The target is a stress-response A/B barrel domain-containing protein, whose residues appear without a prefix: MLHHIVLFTWNDKVPAGHPAIAANELRQYAATLDGLVSYHCGPNAGHTPTAADFAVSAVFEDVAAWHAYDTADEHNRIRAEIFGPYVATRSVIQFDS

The starting binder is an antibody Fv, numbered sequentially along its heavy (H:) and light (L:) chains: VH: QVQLVQSGAEVKKPGASVKVSCKASGYTSTSGNVNWVRQAPGQGLEWMGWIVPSIGITDYAQKVQGRVTMTADTSTSTAYMDLRSLRSDDTAVYYCARPGGYGWFYAMDVWGQGTTVTVSS VL: DIVMTQTPLSLSVTPGQPASISCKSSQSLLQGYFSNYLYWYLQKPGQPPQLLIYELSNRASGVPDRFSGSGSGTDFTLKISRVEAEDVGIYYCMQVYNSQPTFGQGTKVEIK

Every structure and outcome here is a model's prediction, not an experimental result.

What is the predicted effect on binding of glycine in place of L:Phe34? Neutral, so the starting design remains the template, the best design so far on which each step builds. In CDR-L1, the phenylalanine rests on Ser91 of a target strand, while glycine only grazes Arg90 and Ser91. Other contacts come and go, with L:Tyr33 now reaching Leu7, and the ring appears dispensable.

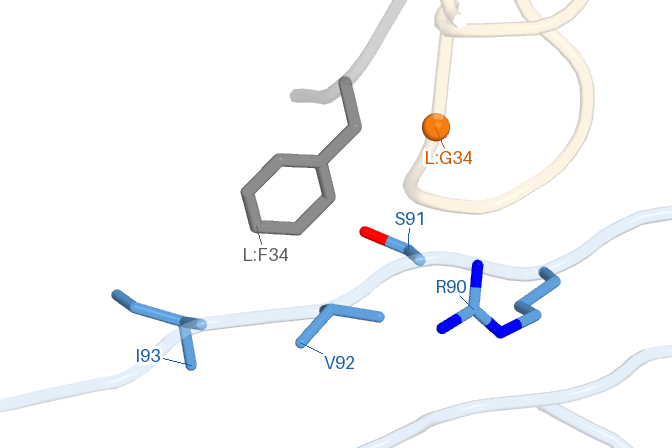
Glycine (orange) in place of L:Phe34 (gray), with target residues Arg90, Ser91, Val92 and Ile93 in blue. These views use one predicted model apiece and draw its polar contacts as dashes; the description keeps to bonds found in a majority of the models.

Are isoleucine in place of H:Gly101 and asparagine in place of L:Tyr37 harmful or helpful to the modelled complex? Helpful, and both enter the template. Position H:101, in CDR-H3, has no steady target contact before or after. In CDR-L1, asparagine gives up the tyrosine's packing and hydrogen bonds along Thr89 to Ser91 and merely brushes Arg90. Nearby, L:Tyr33 gains a hydrogen bond to the Ala52 backbone, and the L:Phe34 backbone gains one to Ser91. A smaller residue may let the loop resettle, but this step cannot divide the credit.

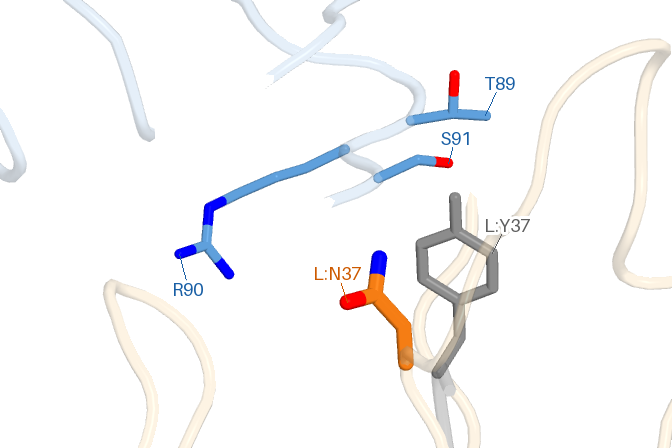
Asparagine in place of L:Tyr37, with target Thr89, Arg90 and Ser91.

How do tryptophan in place of H:Ser31 and glutamate in place of H:Trp104 affect binding strength? Predicted strength decreases, and the template stays. The CDR-H1 tryptophan extends the serine's contact with Arg77 to Asp73, Asn76 and Glu81 along a target helix. In CDR-H3, however, H:Trp104 lies against Phe8, Arg79, Phe83, Gly84, Val87 and Arg90, whereas glutamate scarcely reaches Arg79. Losing that broad, partly hydrophobic packing probably outweighs the gain, though the mutations are not separated.

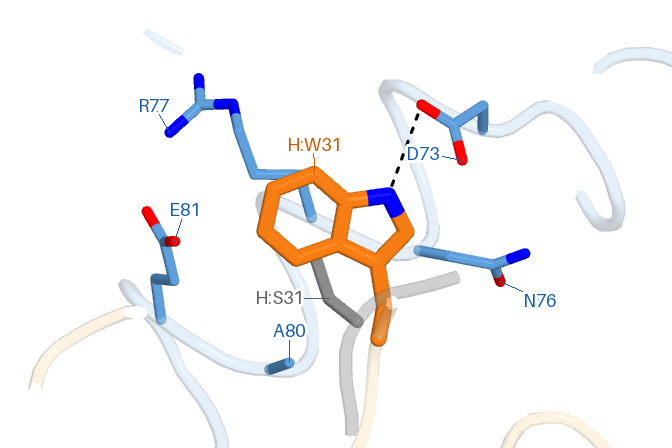
Tryptophan in place of H:Ser31, with target Asp73, Asn76, Arg77, Ala80 and Glu81.

What is the computed effect on binding of glutamine in place of L:Phe34? Neutral, and it is not kept. The template bonds to Ser91 through its backbone here. Glutamine both hydrogen-bonds to Ser91 and lies against it, while L:Tyr33 lets go of Ala52. With glycine also neutral, this position seems tolerant.

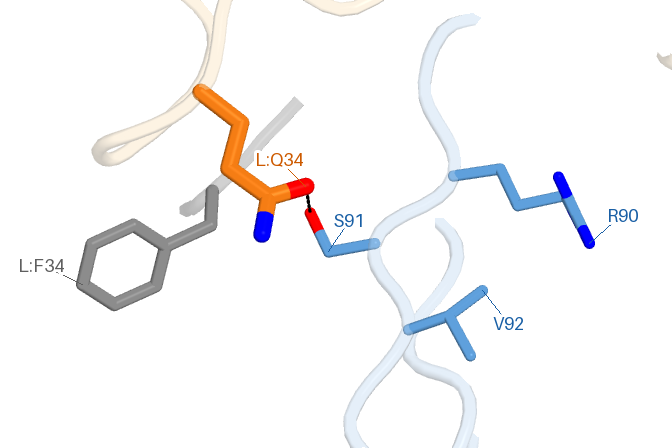
Glutamine in place of L:Phe34, with target Arg90, Ser91 and Val92.

Is tyrosine in place of H:Asp59 harmful or helpful? Very harmful in the prediction, so aspartate stays. This CDR-H2 residue forms a salt bridge with Lys13 in a target loop. Tyrosine still touches the lysine but cannot pair with its charge, which likely explains the loss. The contact between L:Tyr33 and Ala52 also disappears.

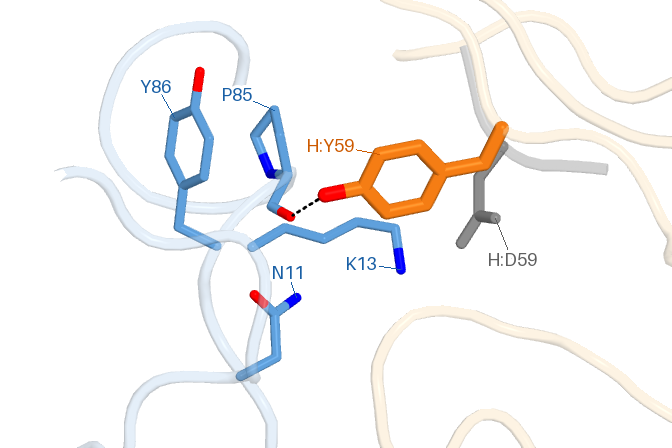
Tyrosine in place of H:Asp59, with target Asn11, Lys13, Pro85 and Tyr86.

What happens to binding strength with glutamate in place of H:Ser31 and proline in place of H:Phe105? It is predicted to fall sharply, and neither is kept. In the template, the serine meets Arg77 and the CDR-H3 phenylalanine covers Ala80, Gly84 and Pro85. The variant cannot be placed reliably on the target, so its contacts are unknown. Proline removes an aromatic face and restricts the backbone, making it a plausible but unproven cause.

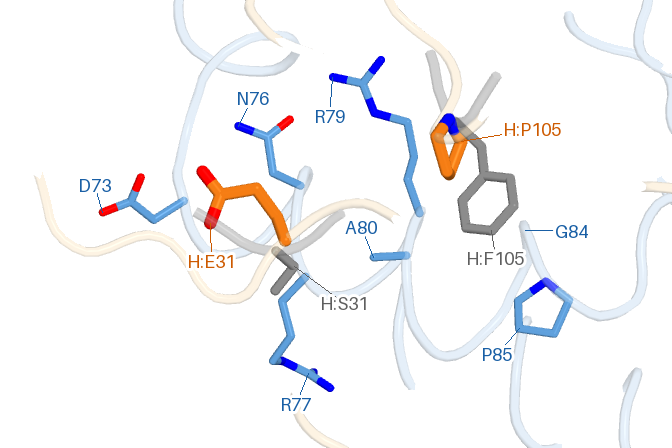
Proline in place of H:Phe105 and glutamate in place of H:Ser31, with target residues including Arg77, Ala80, Gly84 and Pro85.

What is the expected effect on binding of glutamate in place of L:Gln100? Positive, and it joins the template. Neither residue at this CDR-L3 position makes a lasting target contact. Elsewhere, H:Tyr102 gains contact with Thr71 and a backbone hydrogen bond to Arg79, while other contacts go, including that of H:Trp104 with Phe8. The effect seems indirect, and the contacts do not show how it arises.

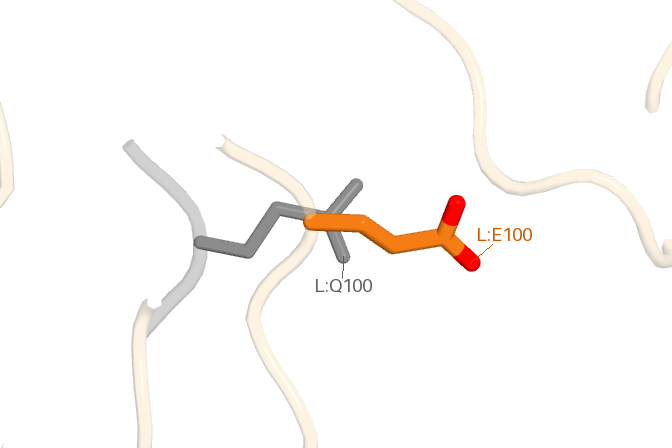
Glutamate in place of L:Gln100, with no target residue near enough to draw.

Does methionine in place of H:Phe105 harm or help the modelled complex? It harms it greatly, and phenylalanine stays. The ring spans Ala80, Gly84 and Pro85, where the helix gives way to a loop, but methionine holds only Gly84. H:Tyr102 also loses Thr71 and Arg79. These small target residues probably offer a surface that suits a flat ring better than a flexible chain.

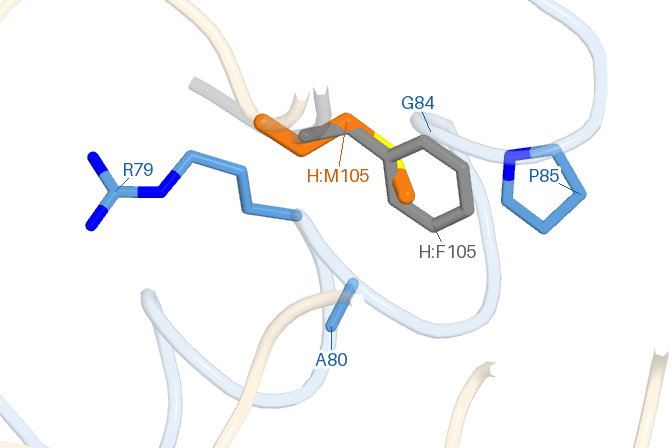
Methionine in place of H:Phe105, with target Arg79, Ala80, Gly84 and Pro85.

How does methionine in place of H:Ile57 affect binding strength? Predicted strength is about the same, so the template is unchanged. The CDR-H2 isoleucine only skims Tyr86, while the longer methionine settles on Pro85 and Tyr86. H:Tyr106 loses its hydrogen bond to the Gly84 backbone, which may cancel the gain.

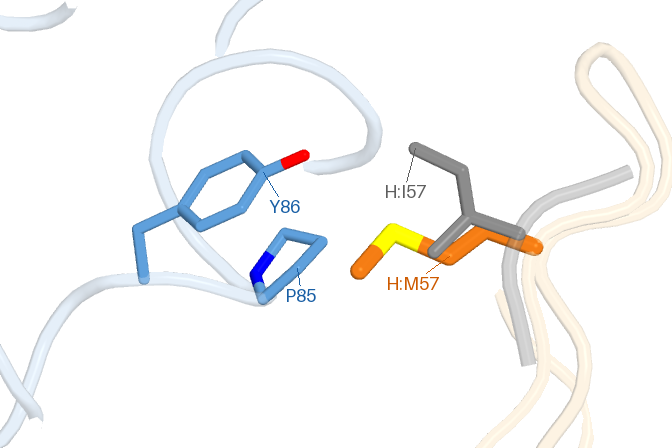
Methionine in place of H:Ile57, with target Pro85 and Tyr86.

What is the predicted effect on binding of tyrosine in place of H:Trp104? Strongly negative, so tryptophan stays. Its indole sits against Arg79, Gly84, Val87 and Arg90, bridging helix and strand. The tyrosine variant has no trustworthy placement to compare. Taken with the earlier glutamate, this suggests that the site needs the large indole and that aromatic character alone is insufficient.

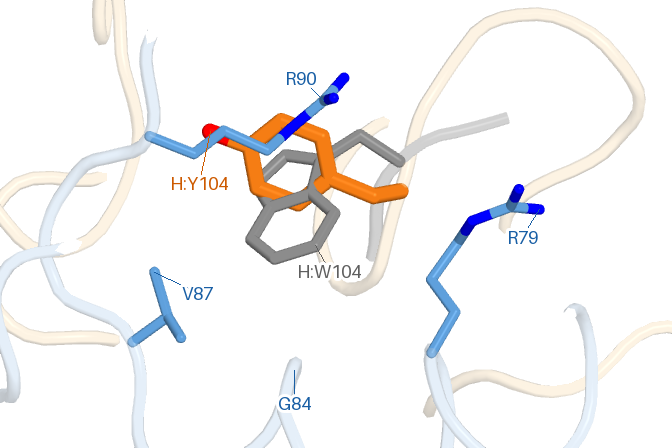
Tyrosine in place of H:Trp104, laid onto the template's pose, with target Arg79, Gly84, Val87 and Arg90.

Is tryptophan in place of L:Glu55 harmful or helpful to the computed complex? Very harmful, and it is dropped. The CDR-L2 glutamate forms a salt bridge with Arg90. With tryptophan the binder sits differently, and the new side chain lies on Ala80 and Glu81. The charge pair probably helps set the binder's orientation, though the added bulk may also matter.

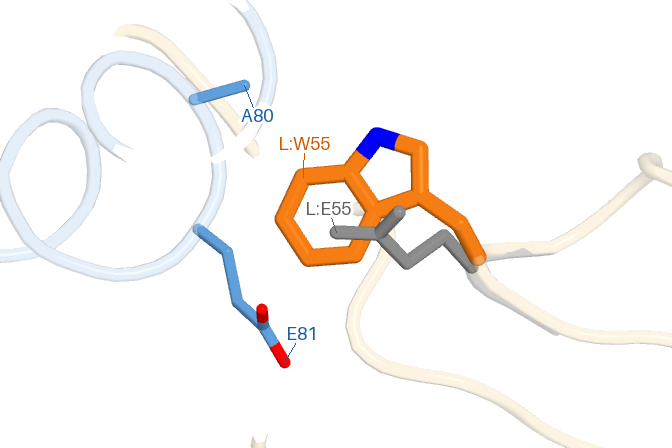
Tryptophan in place of L:Glu55, with the old binder laid onto the new pose beside target Ala80 and Glu81.

What does isoleucine in place of H:Tyr102 do to binding strength? Modelled strength decreases, and tyrosine stays. Both residues touch Thr71 and bond to Arg79 through their backbone, so the local contacts do not explain the result. The cost may lie elsewhere, as H:Asp59 loses its packing against Lys13 and H:Tyr106 its hydrogen bond to the Gly84 backbone.

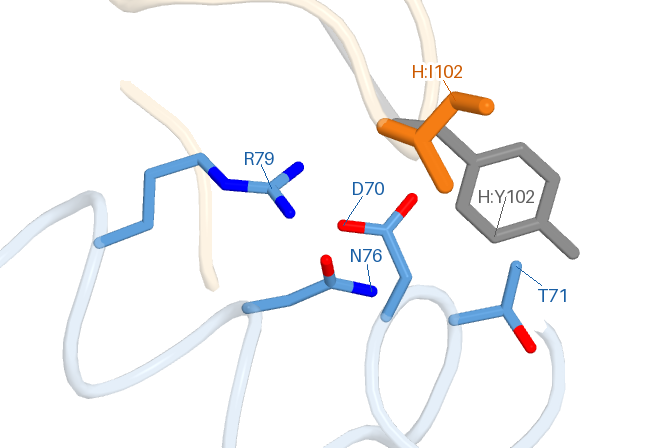
Isoleucine in place of H:Tyr102, with target Asp70, Thr71, Asn76 and Arg79.

What is the computed effect on binding of histidine in place of H:Ile55 with glutamine in place of L:Tyr33? Strongly negative, and neither is kept. In the template, the CDR-H2 isoleucine leans on Glu81 and the CDR-L1 tyrosine lightly touches Pro49 and Ala51. Both replacements are more polar and might weaken packing, but the variant's position on the target is too uncertain to blame either.

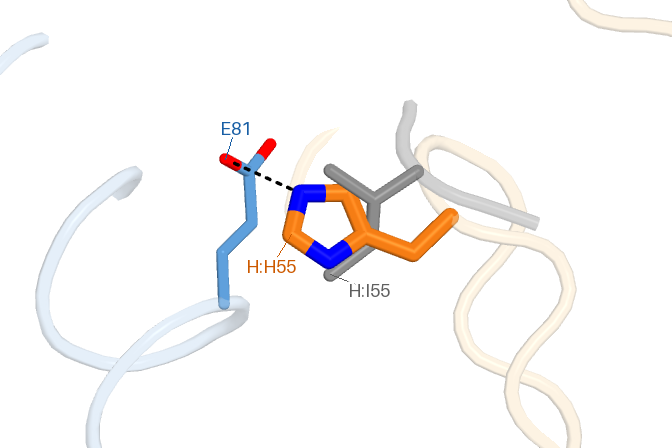
Histidine in place of H:Ile55, with target Glu81.

Are glycine in place of H:Ile101 and isoleucine in place of L:Tyr33 harmful or helpful? Harmful in the model, so the template stands. In this template the H:Ile101 backbone hydrogen-bonds to Asn76, and L:Tyr33 grazes Pro49 and Ala51. Neither replacement keeps a steady contact, and H:Tyr102 loses Thr71 and Arg79. Glycine may loosen CDR-H3, although either mutation could contribute.

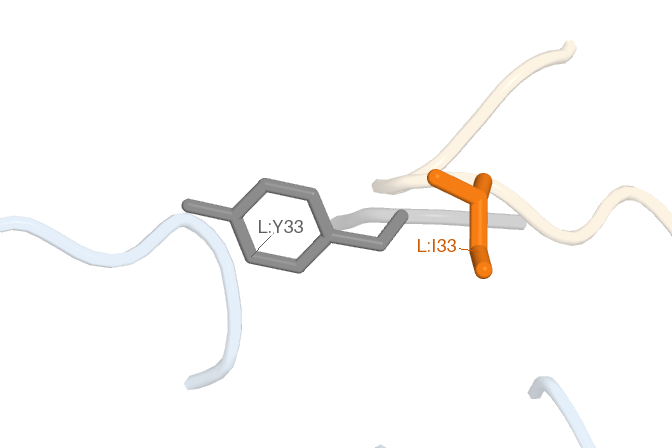
Isoleucine in place of L:Tyr33, with the old binder laid onto the new pose and no target residue near enough to draw.

How does binding strength respond to glutamate in place of both H:Ser29 and H:Ser54? It is predicted to drop steeply, and both serines stay. In CDR-H1, H:Ser29 has no steady contact, but glutamate there comes close to Asp73. In CDR-H2, the serine's hydrogen bond to Glu81 dwindles to a faint touch, and the binder shifts. Repulsion from these acidic helix residues is a likely cause, with each mutation's share unknown.

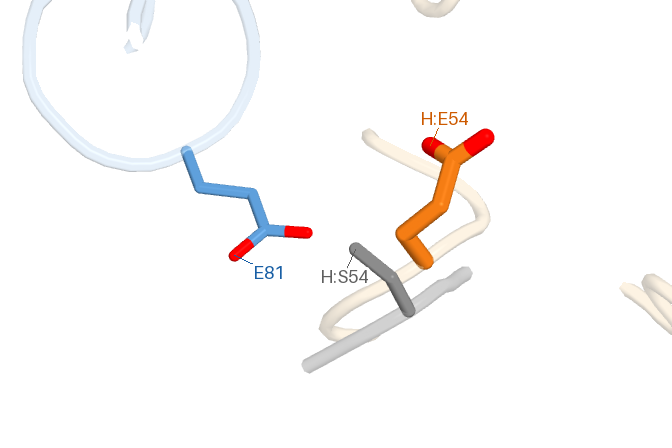
Glutamate in place of H:Ser54, with target Glu81.

What is the predicted effect on binding of histidine in place of L:Gln31? Positive, and it enters the template. The CDR-L1 glutamine rests on Thr89 alone, whereas histidine also covers Thr9 and Ala88. Its flat ring plausibly fits better across the target's strands. Elsewhere, H:Tyr102 gains contact with Asn76, and L:Ser99 trades a hydrogen bond to Asn11 for contact with Lys13.

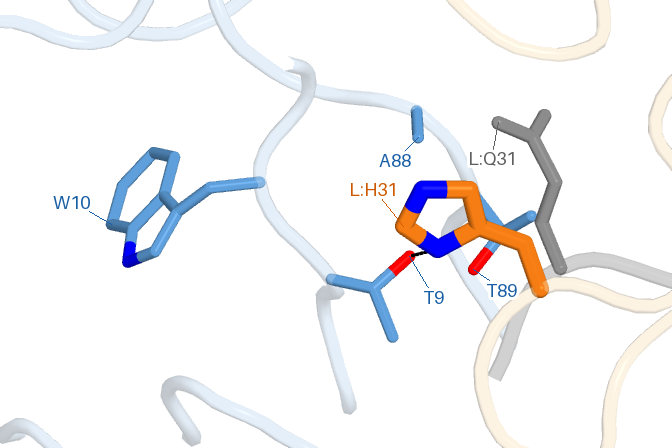
Histidine in place of L:Gln31, with target Thr9, Trp10, Ala88 and Thr89.

Is glycine in place of H:Ile101, on its own, harmful or helpful to the modelled complex? Harmful, so isoleucine stays. It only brushes Asn76 and Arg79, and glycine makes no steady contact. This step isolates a benefit of isoleucine that such light contacts hardly explain. The branched residue may hold CDR-H3 in a useful shape.

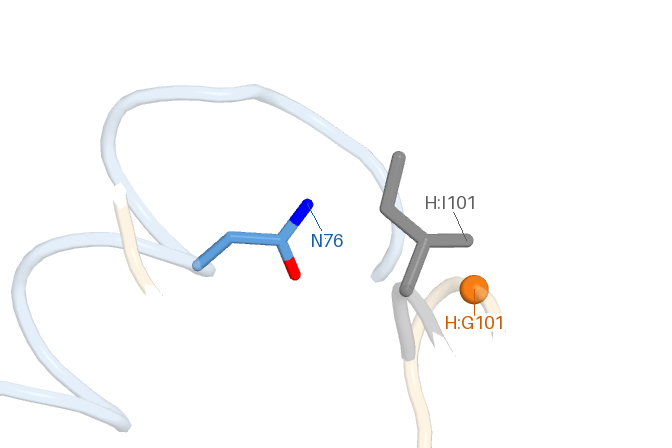
Glycine in place of H:Ile101, with target Asn76.

What is the impact on binding strength of asparagine in place of H:Phe105 with phenylalanine in place of L:Tyr33? Computed strength decreases greatly, and neither is kept. Either ring at L:33 lies against Ala51. At H:105, packing over Gly84 and Pro85 gives way to glancing contact with Ala80 and Gly84, and H:Trp104 loses Val87. Since methionine alone is also very costly at H:105, the missing ring there is the likelier cause.

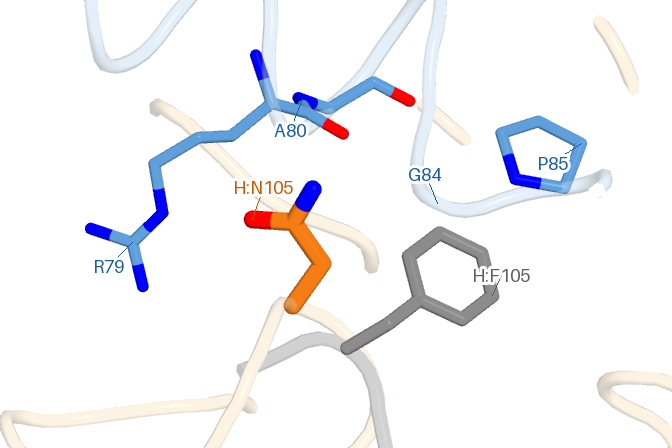
Asparagine in place of H:Phe105, with target Arg79, Ala80, Gly84 and Pro85.

The best design overall carries H:Ile101, L:His31, L:Asn37 and L:Glu100. It is predicted to be far better than the start, with a confidently modelled interface. Its sequence is: VH: QVQLVQSGAEVKKPGASVKVSCKASGYTSTSGNVNWVRQAPGQGLEWMGWIVPSIGITDYAQKVQGRVTMTADTSTSTAYMDLRSLRSDDTAVYYCARPGIYGWFYAMDVWGQGTTVTVSS VL: DIVMTQTPLSLSVTPGQPASISCKSSQSLLHGYFSNNLYWYLQKPGQPPQLLIYELSNRASGVPDRFSGSGSGTDFTLKISRVEAEDVGIYYCMQVYNSEPTFGQGTKVEIK

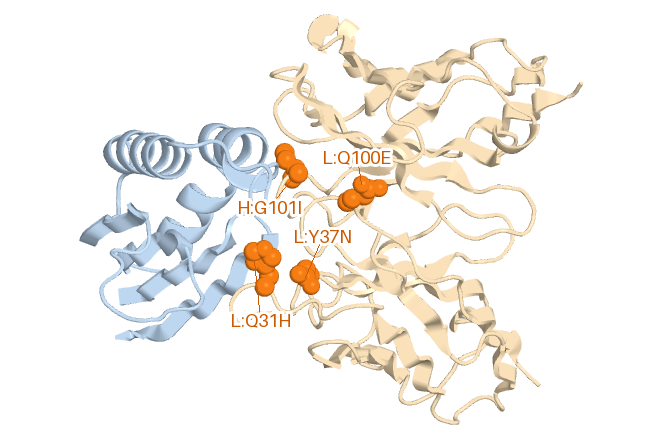
The whole final complex, with the target pale blue, the binder pale orange and the side chains that differ from the start as orange spheres.

For this target, the predictions favor an aromatic CDR-H3: tryptophan at H:104 against Arg79, Val87 and Arg90, phenylalanine at H:105 over Gly84 and Pro85, and tyrosine at H:102 by Thr71 and Asn76, preceded by isoleucine rather than glycine. They favor acidic partners for the target's basic residues, H:Asp59 for Lys13 and L:Glu55 for Arg90, and histidine at L:31 across Thr9, Ala88 and Thr89. Glutamate at L:100 helps without a steady contact. H:Ser54 and H:Ile55 beside Glu81, and L:Asn37 beside Thr89, seem worth keeping, though they are tested only in paired mutations. Positions L:34 and H:57 tolerate the changes tried. The predictions argue against replacing the CDR-H3 rings, trading salt bridges for bulk, or bringing negative charge toward Asp73 and Glu81.